Binder edits against N-(5'-phosphoribosyl)anthranilate isomerase

The target was N-(5'-phosphoribosyl)anthranilate isomerase from Companilactobacillus.

Target sequence: MTKIKICGLMTLDDIRAVNTAKPDLAGFIFAGGRHHLELDQALKMRQALDPAIPSVGVFVNAPINEMLKTYRSGAISMIQLHGSEEEGTVTTLQKNNIPIINVFKPNQLNPDTKADYIMLDSGTGNGKPVDWTKLQITTDKPLIIAGALDINNIKQAIKTTKPTIVDLSRGVETEGIKDPQKIIDIVKLVHSI

Starting minibinder sequence: SEEEELKEMSKDFYMIYDKMMKNDFIVNKDYLEKIYKEFKKAEKDGDVDKQFEILDKWFFFDN

Nothing was measured at the bench, and all structures and effects on binding were computed.

With Phe60Ile and Phe61Ile in place, the first mutant roughly matched the starting design, the initial baseline, in predicted binding. In the binder's terminal loop, Ile60 kept target Val60 but lost His82, while Ile61 traded target Ala31 for Val60 and still met Ile29, Val58 and His82. This largely hydrophobic patch apparently accepted aliphatic side chains as well as rings. The baseline was unchanged.

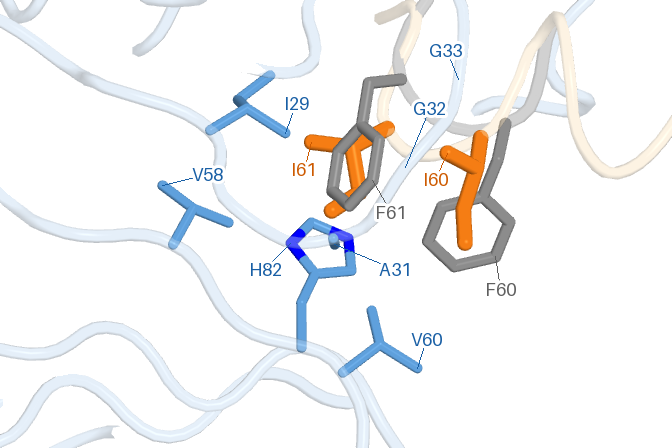
Phe60Ile and Phe61Ile near target Ile29, Val60 and His82, with old side chains gray, new ones orange and target residues blue. Each close-up shows one of several predicted models, with close polar atoms joined by dashes; some don't hold up in repeat predictions, and the text doesn't count them.

Computed against the baseline, Lys19Phe with Ile26Thr was negative for binding. In the binder's first helix, Phe19 touched target Ile177 but could not replace the lysine's salt bridge to Glu175. In the following loop, the smaller, polar Thr26 gave up the packing on target Met10, Thr11 and Ile177, and binder Val27 lost its backbone hydrogen bonds. Either edit could have been responsible.

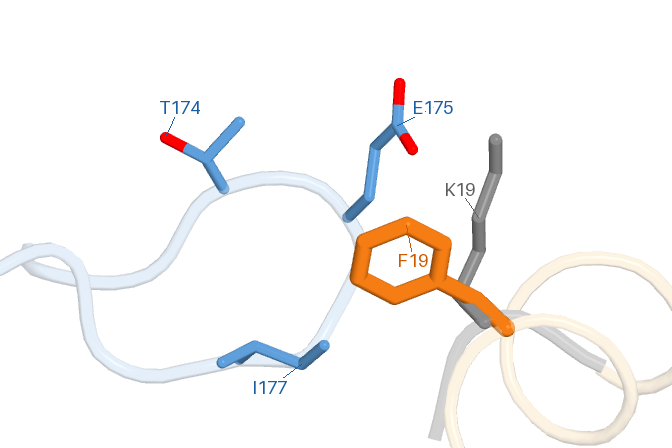
Lys19Phe near target Glu175 and Ile177.

Predicted affinity for the Ile16Val, Lys19Phe and Asp62Leu mutant fell sharply. It could not be placed reliably on the target, so its contacts were unknown. The edits shortened a side chain that had rested on target Arg34 and Gly176 and removed the charges that had paired with target Glu175 and Arg34.

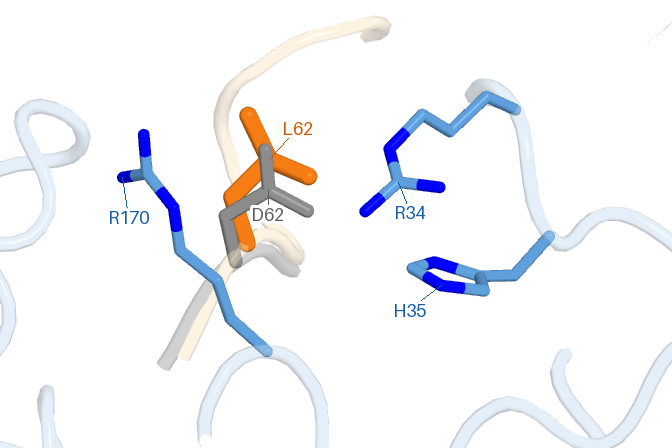
Asp62Leu near target Arg34, His35 and Arg170.

With Phe60Leu and Asp62Leu, the binder was predicted to underperform the baseline by a wide margin, again with no dependable binding arrangement. Since isoleucine had been tolerated at binder position 60, suspicion fell on Asp62Leu, which replaced a carboxylate beside target Arg34 and Arg170 with hydrocarbon.

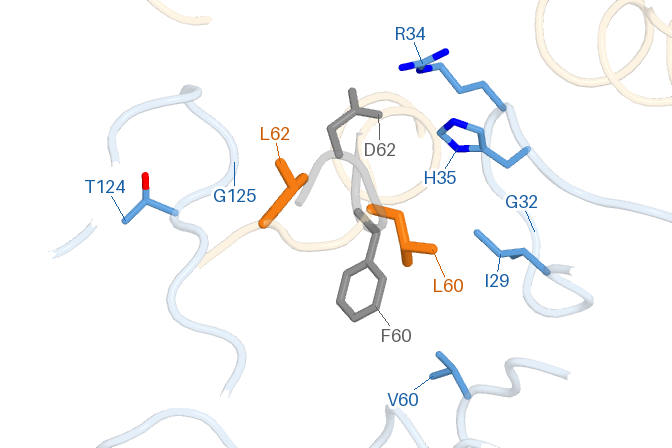
Phe60Leu and Asp62Leu, overlaid on the earlier design's pose, near target Arg34, His35 and Val60.

For Met20Leu with Phe61Ala, the computed effect on binding was negative. Leu20, in the first helix, retained target Ile177 but no longer reached Met10 or Arg34. Ala61 made a backbone hydrogen bond to target Ser169 but vacated the patch around Ile29, Val58 and His82, which a methyl group was probably too small to fill.

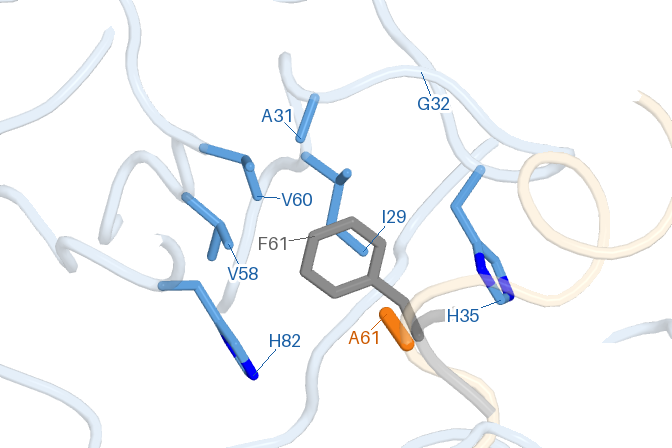
Phe61Ala near target Ile29, Val58 and His82.

Predicted affinity for the Phe25Asn and Lys57Leu mutant went up, and it became the baseline. Loop residue Asn25 preserved the packing on target Thr11 and Asp13 and added a hydrogen bond to Asp13, a natural partner for an amide. In the third helix, Leu57 extended the lysine's contact with target Gly32 to Gly33, perhaps because glycines let a nonpolar side chain approach the backbone closely. Neither edit was tested alone.

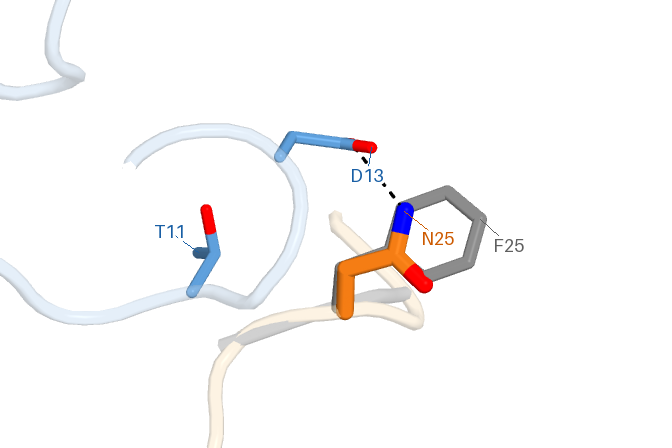
Phe25Asn near target Thr11 and Asp13.

Carrying Tyr31His and Leu57Pro, the binder fell far short of the new baseline in predicted binding. His31, in the second helix, kept the hydrogen bond to the target's Gly33 backbone and the packing on His36, but lost Gly32. Pro57 only grazed the two glycines, and binder Trp58 lost its backbone hydrogen bond to target Arg34, suggesting that proline had distorted the third helix.

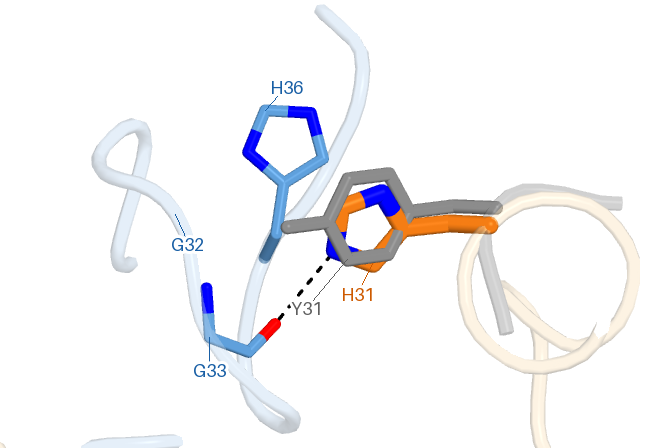
Tyr31His near target Gly32, Gly33 and His36.

Val27Pro with Phe60Ala was computed to be positive for binding, and both edits were carried forward. Pro27 still packed on target Met10 and Gln41 and kept the backbone bond to Gln41, although, lacking an amide hydrogen, it gave up the one to Met10. Ala60 let go of target His82. Elsewhere, binder Asp12 and Asp62 gained salt bridges to target Arg170. These pairings or a stiffer loop may have outweighed the losses.

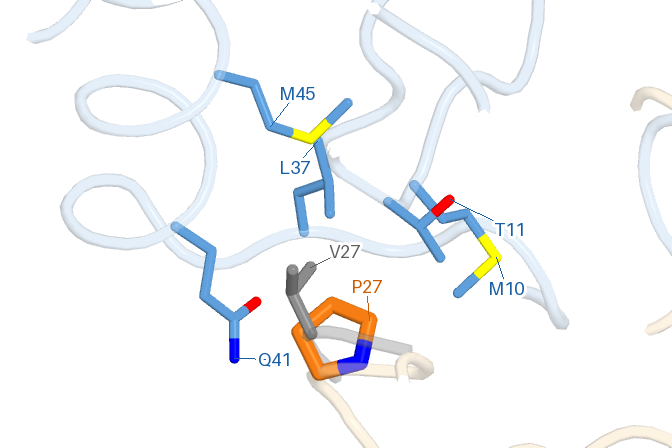
Val27Pro near target Met10 and Gln41.

Predicted affinity for the Met15His and Pro27Thr mutant stayed about the same, as did the baseline. His15, in the first helix, lay against target Glu175 as methionine had. Thr27 kept only the packing on target Gln41, while binder Asn28 and Asp62 gained hydrogen bonds to the target backbone, possibly in compensation.

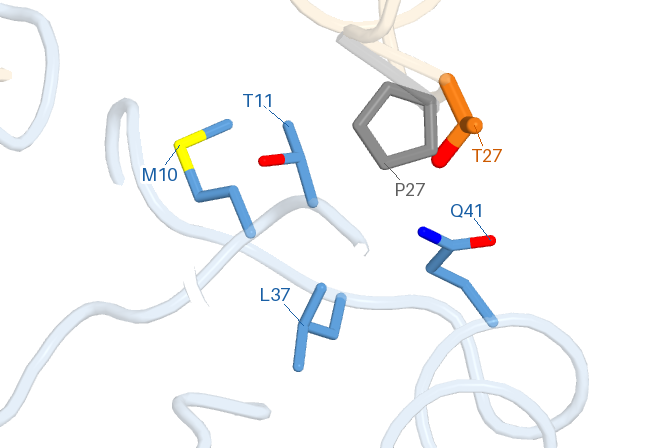
Pro27Thr near target Met10 and Gln41.

With Lys19Arg, Pro27Ile and Asp62Ser, the modelled binder greatly underperformed the baseline. Arg19 preserved the salt bridge to target Glu175, and Ile27 reached further, to target Lys44 and Met45. Ser62, however, offered a neutral hydrogen bond to target Arg34 in place of salt bridges to both Arg34 and Arg170, and binder Asp12 also parted from Arg170. The missing charge was a plausible cause, consistent with the Asp62Leu mutants.

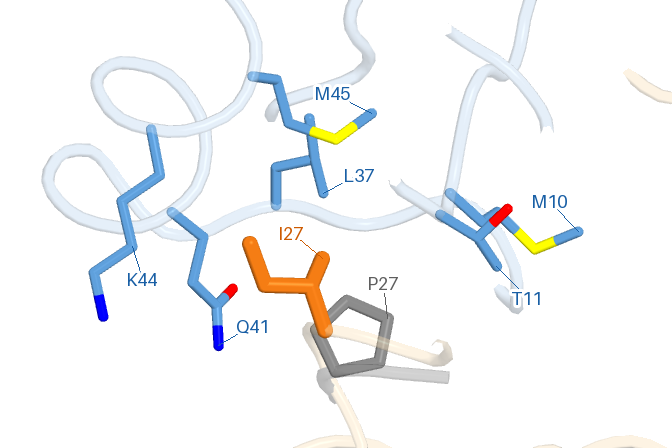
Pro27Ile near target Gln41, Lys44 and Met45.

Set against the baseline, Trp58Phe, Ala60Phe and Phe61Leu together had a positive computed effect, and this mutant replaced it. Phe58 kept the tryptophan's packing and backbone hydrogen bond with target Arg34. The restored Phe60 covered target Gly32 and Val60, while Leu61 narrowed its contacts to Ile29 and His82. Binder Asp62 also gained a hydrogen bond to target His35. The redistributed bulk may have seated the terminal loop better, though no single edit could be credited.

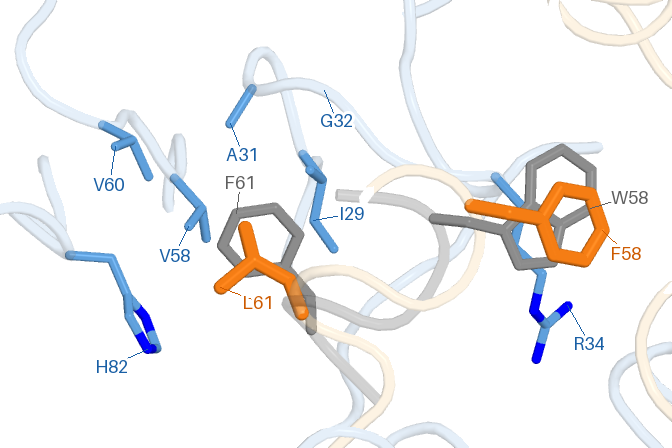
Trp58Phe and Phe61Leu near target Ile29, Arg34 and His82.

Predicted affinity for the Leu32Ala and Asn63Lys mutant dropped steeply. Ala32, in the second helix, no longer reached target Arg34, and binder Met20 lost both Arg34 and Met10. The terminal Lys63 exchanged a hydrogen bond to target Asp121 for a salt bridge to Asp167, but also came close to target Lys5, where repulsion may have offset the gain.

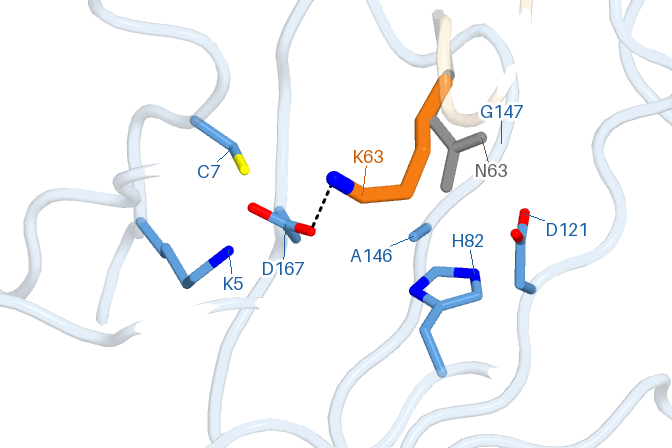
Asn63Lys near target Lys5, Asp121 and Asp167.

With Tyr31Leu and Leu32Phe, the binder was expected to underperform the baseline. Phe32 still packed on target Arg34, but Leu31 lost both the hydrogen bond to the target's Gly33 backbone and the packing on Gly33 and His36. A side chain with neither ring nor hydrogen-bond donor seemed ill suited to this loop.

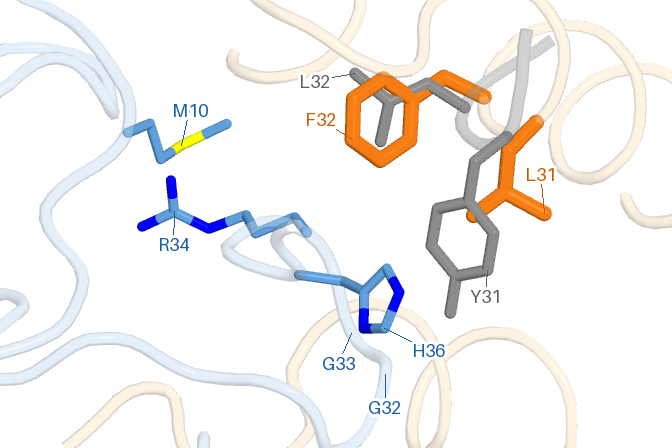
Tyr31Leu and Leu32Phe near target Gly33, Arg34 and His36.

The computed outcome of Lys19Ala, Pro27Glu and Phe58Tyr was strongly negative for binding. Ala19 touched target Glu175 without a salt bridge, Glu27 held target Gln41 but not Met10, and Tyr58 reproduced the contacts with target Arg34. The lost charge pair and nonpolar packing may have contributed, but hardly explained so large a decline.

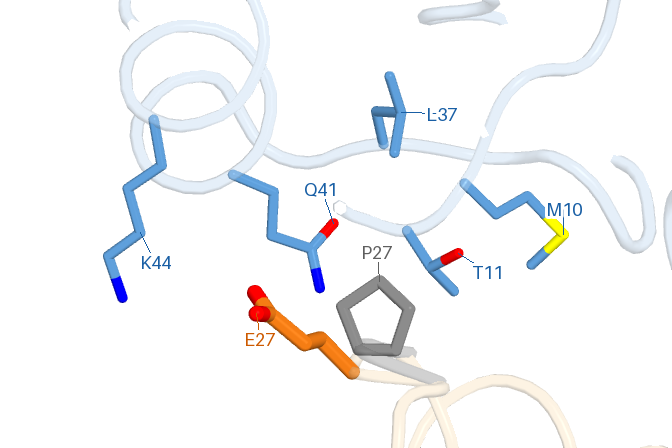
Pro27Glu near target Met10 and Gln41.

Predicted affinity for the Met20Tyr and Asn63Glu mutant was essentially level, so the baseline stood. Tyr20 kept target Met10, reached Ile177 and hydrogen-bonded to Arg34 and the Gly176 backbone. Glu63 left target Asp121 and Ser169 to bond with the backbone from Thr124 to Gly127, a glycine-rich loop suited to an anion. The cost of desolvating these groups, and the lost bond from binder Asp62 to target His35, may have cancelled the gains.

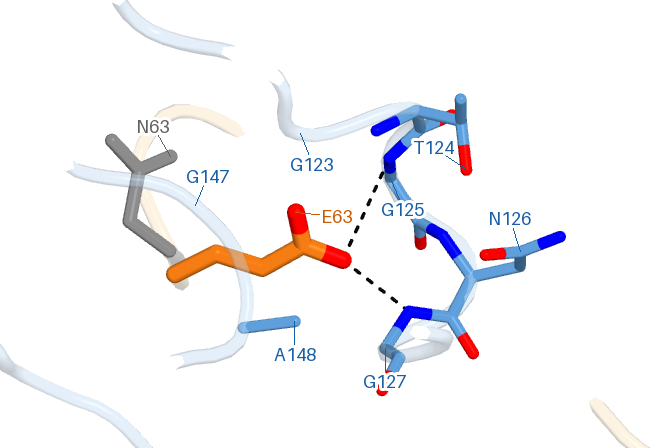
Asn63Glu near the target loop from Gly123 to Gly127.

Once Pro27Phe and Phe60Lys were in place, the binder trailed the baseline badly in predicted binding. Phe27 left target Met10 and spread over Thr11, Leu12, Gln41, Lys44 and Met45. Lys60 bonded to the target's Ala31 backbone but brought a charge against nonpolar Val60. Binder Asp12 and Asp62 lost their links to target Arg170 and His35, respectively, so the broader contact may have come at the expense of fit elsewhere.

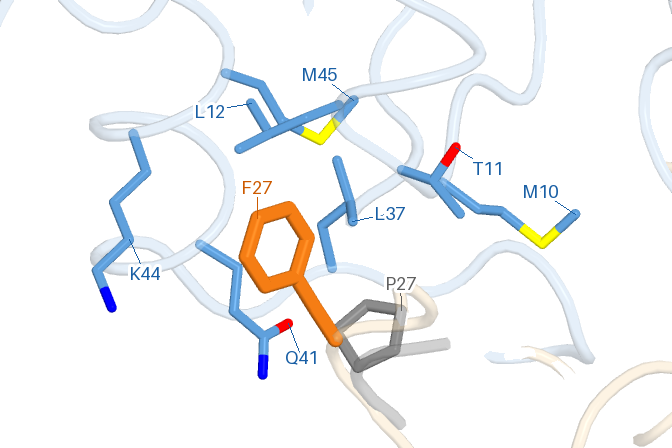
Pro27Phe near target Leu12, Gln41, Lys44 and Met45.

Computed against the baseline, Leu32Ala with Leu57Phe was negative for binding. Phe57 met only target Gly32, as leucine had. Ala32 again lost target Arg34, and binder Asn28 lost its hydrogen bonds to the target's Arg34 and His36 backbone. Leu32 may therefore have braced neighbouring contacts as well as making its own.

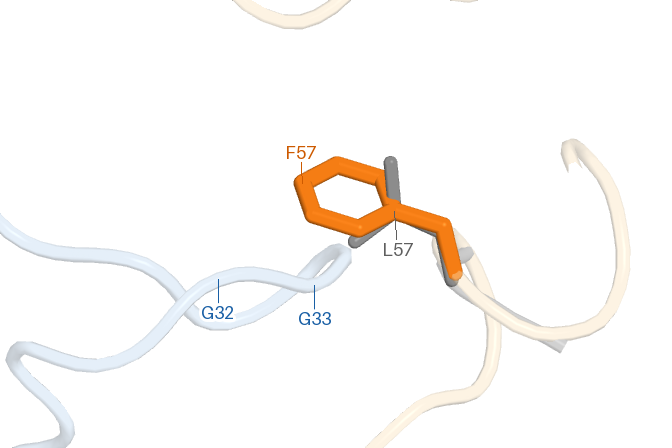
Leu57Phe near target Gly32 and Gly33.

The best design overall was thus the mutant that introduced Trp58Phe, Ala60Phe and Phe61Leu. It differed from the start by Phe25Asn, Val27Pro, Lys57Leu, Trp58Phe and Phe61Leu, and was predicted to bind far better, with a confidently modelled interface.

Final sequence: SEEEELKEMSKDFYMIYDKMMKNDNIPNKDYLEKIYKEFKKAEKDGDVDKQFEILDLFFFLDN

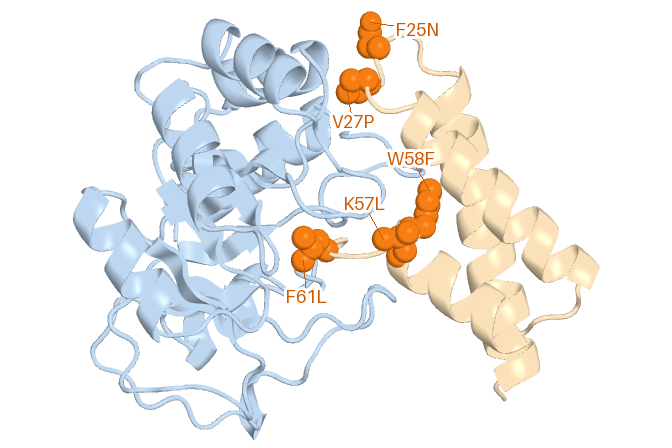
The final complex, with the target pale blue, the binder pale orange and side chains that differ from the start as orange spheres.

Although edits were always combined, the predictions favored a binder built around the target's Gly32 to His36 loop. Binder Ile16, Met20, Leu32 and Phe58 packed on target Arg34, Leu57 covered Gly32, and Asn28 and Tyr31 hydrogen-bonded to the loop backbone. Binder Asp62 paired with target Arg34 and Arg170, supported by Asp12 at Arg170, while Lys19 paired with target Glu175. Every mutant that altered binder position 19, 31, 32 or 62 was predicted to bind less well.

Elsewhere, the predictions favored asparagine at binder position 25 beside target Asp13, a nonpolar residue at 26 and a compact one at 27 against target Met10, and sizeable hydrophobic side chains at 60 and 61 over target Val60, Ile29 and His82. Binder positions 15, 20 and 63 allowed some variation. The features to avoid, each seen only in company with other edits, were a neutral residue at binder position 62, proline at 57, alanine at 32 or 61, lysine at 60 or 63, and isoleucine, phenylalanine or glutamate at 27.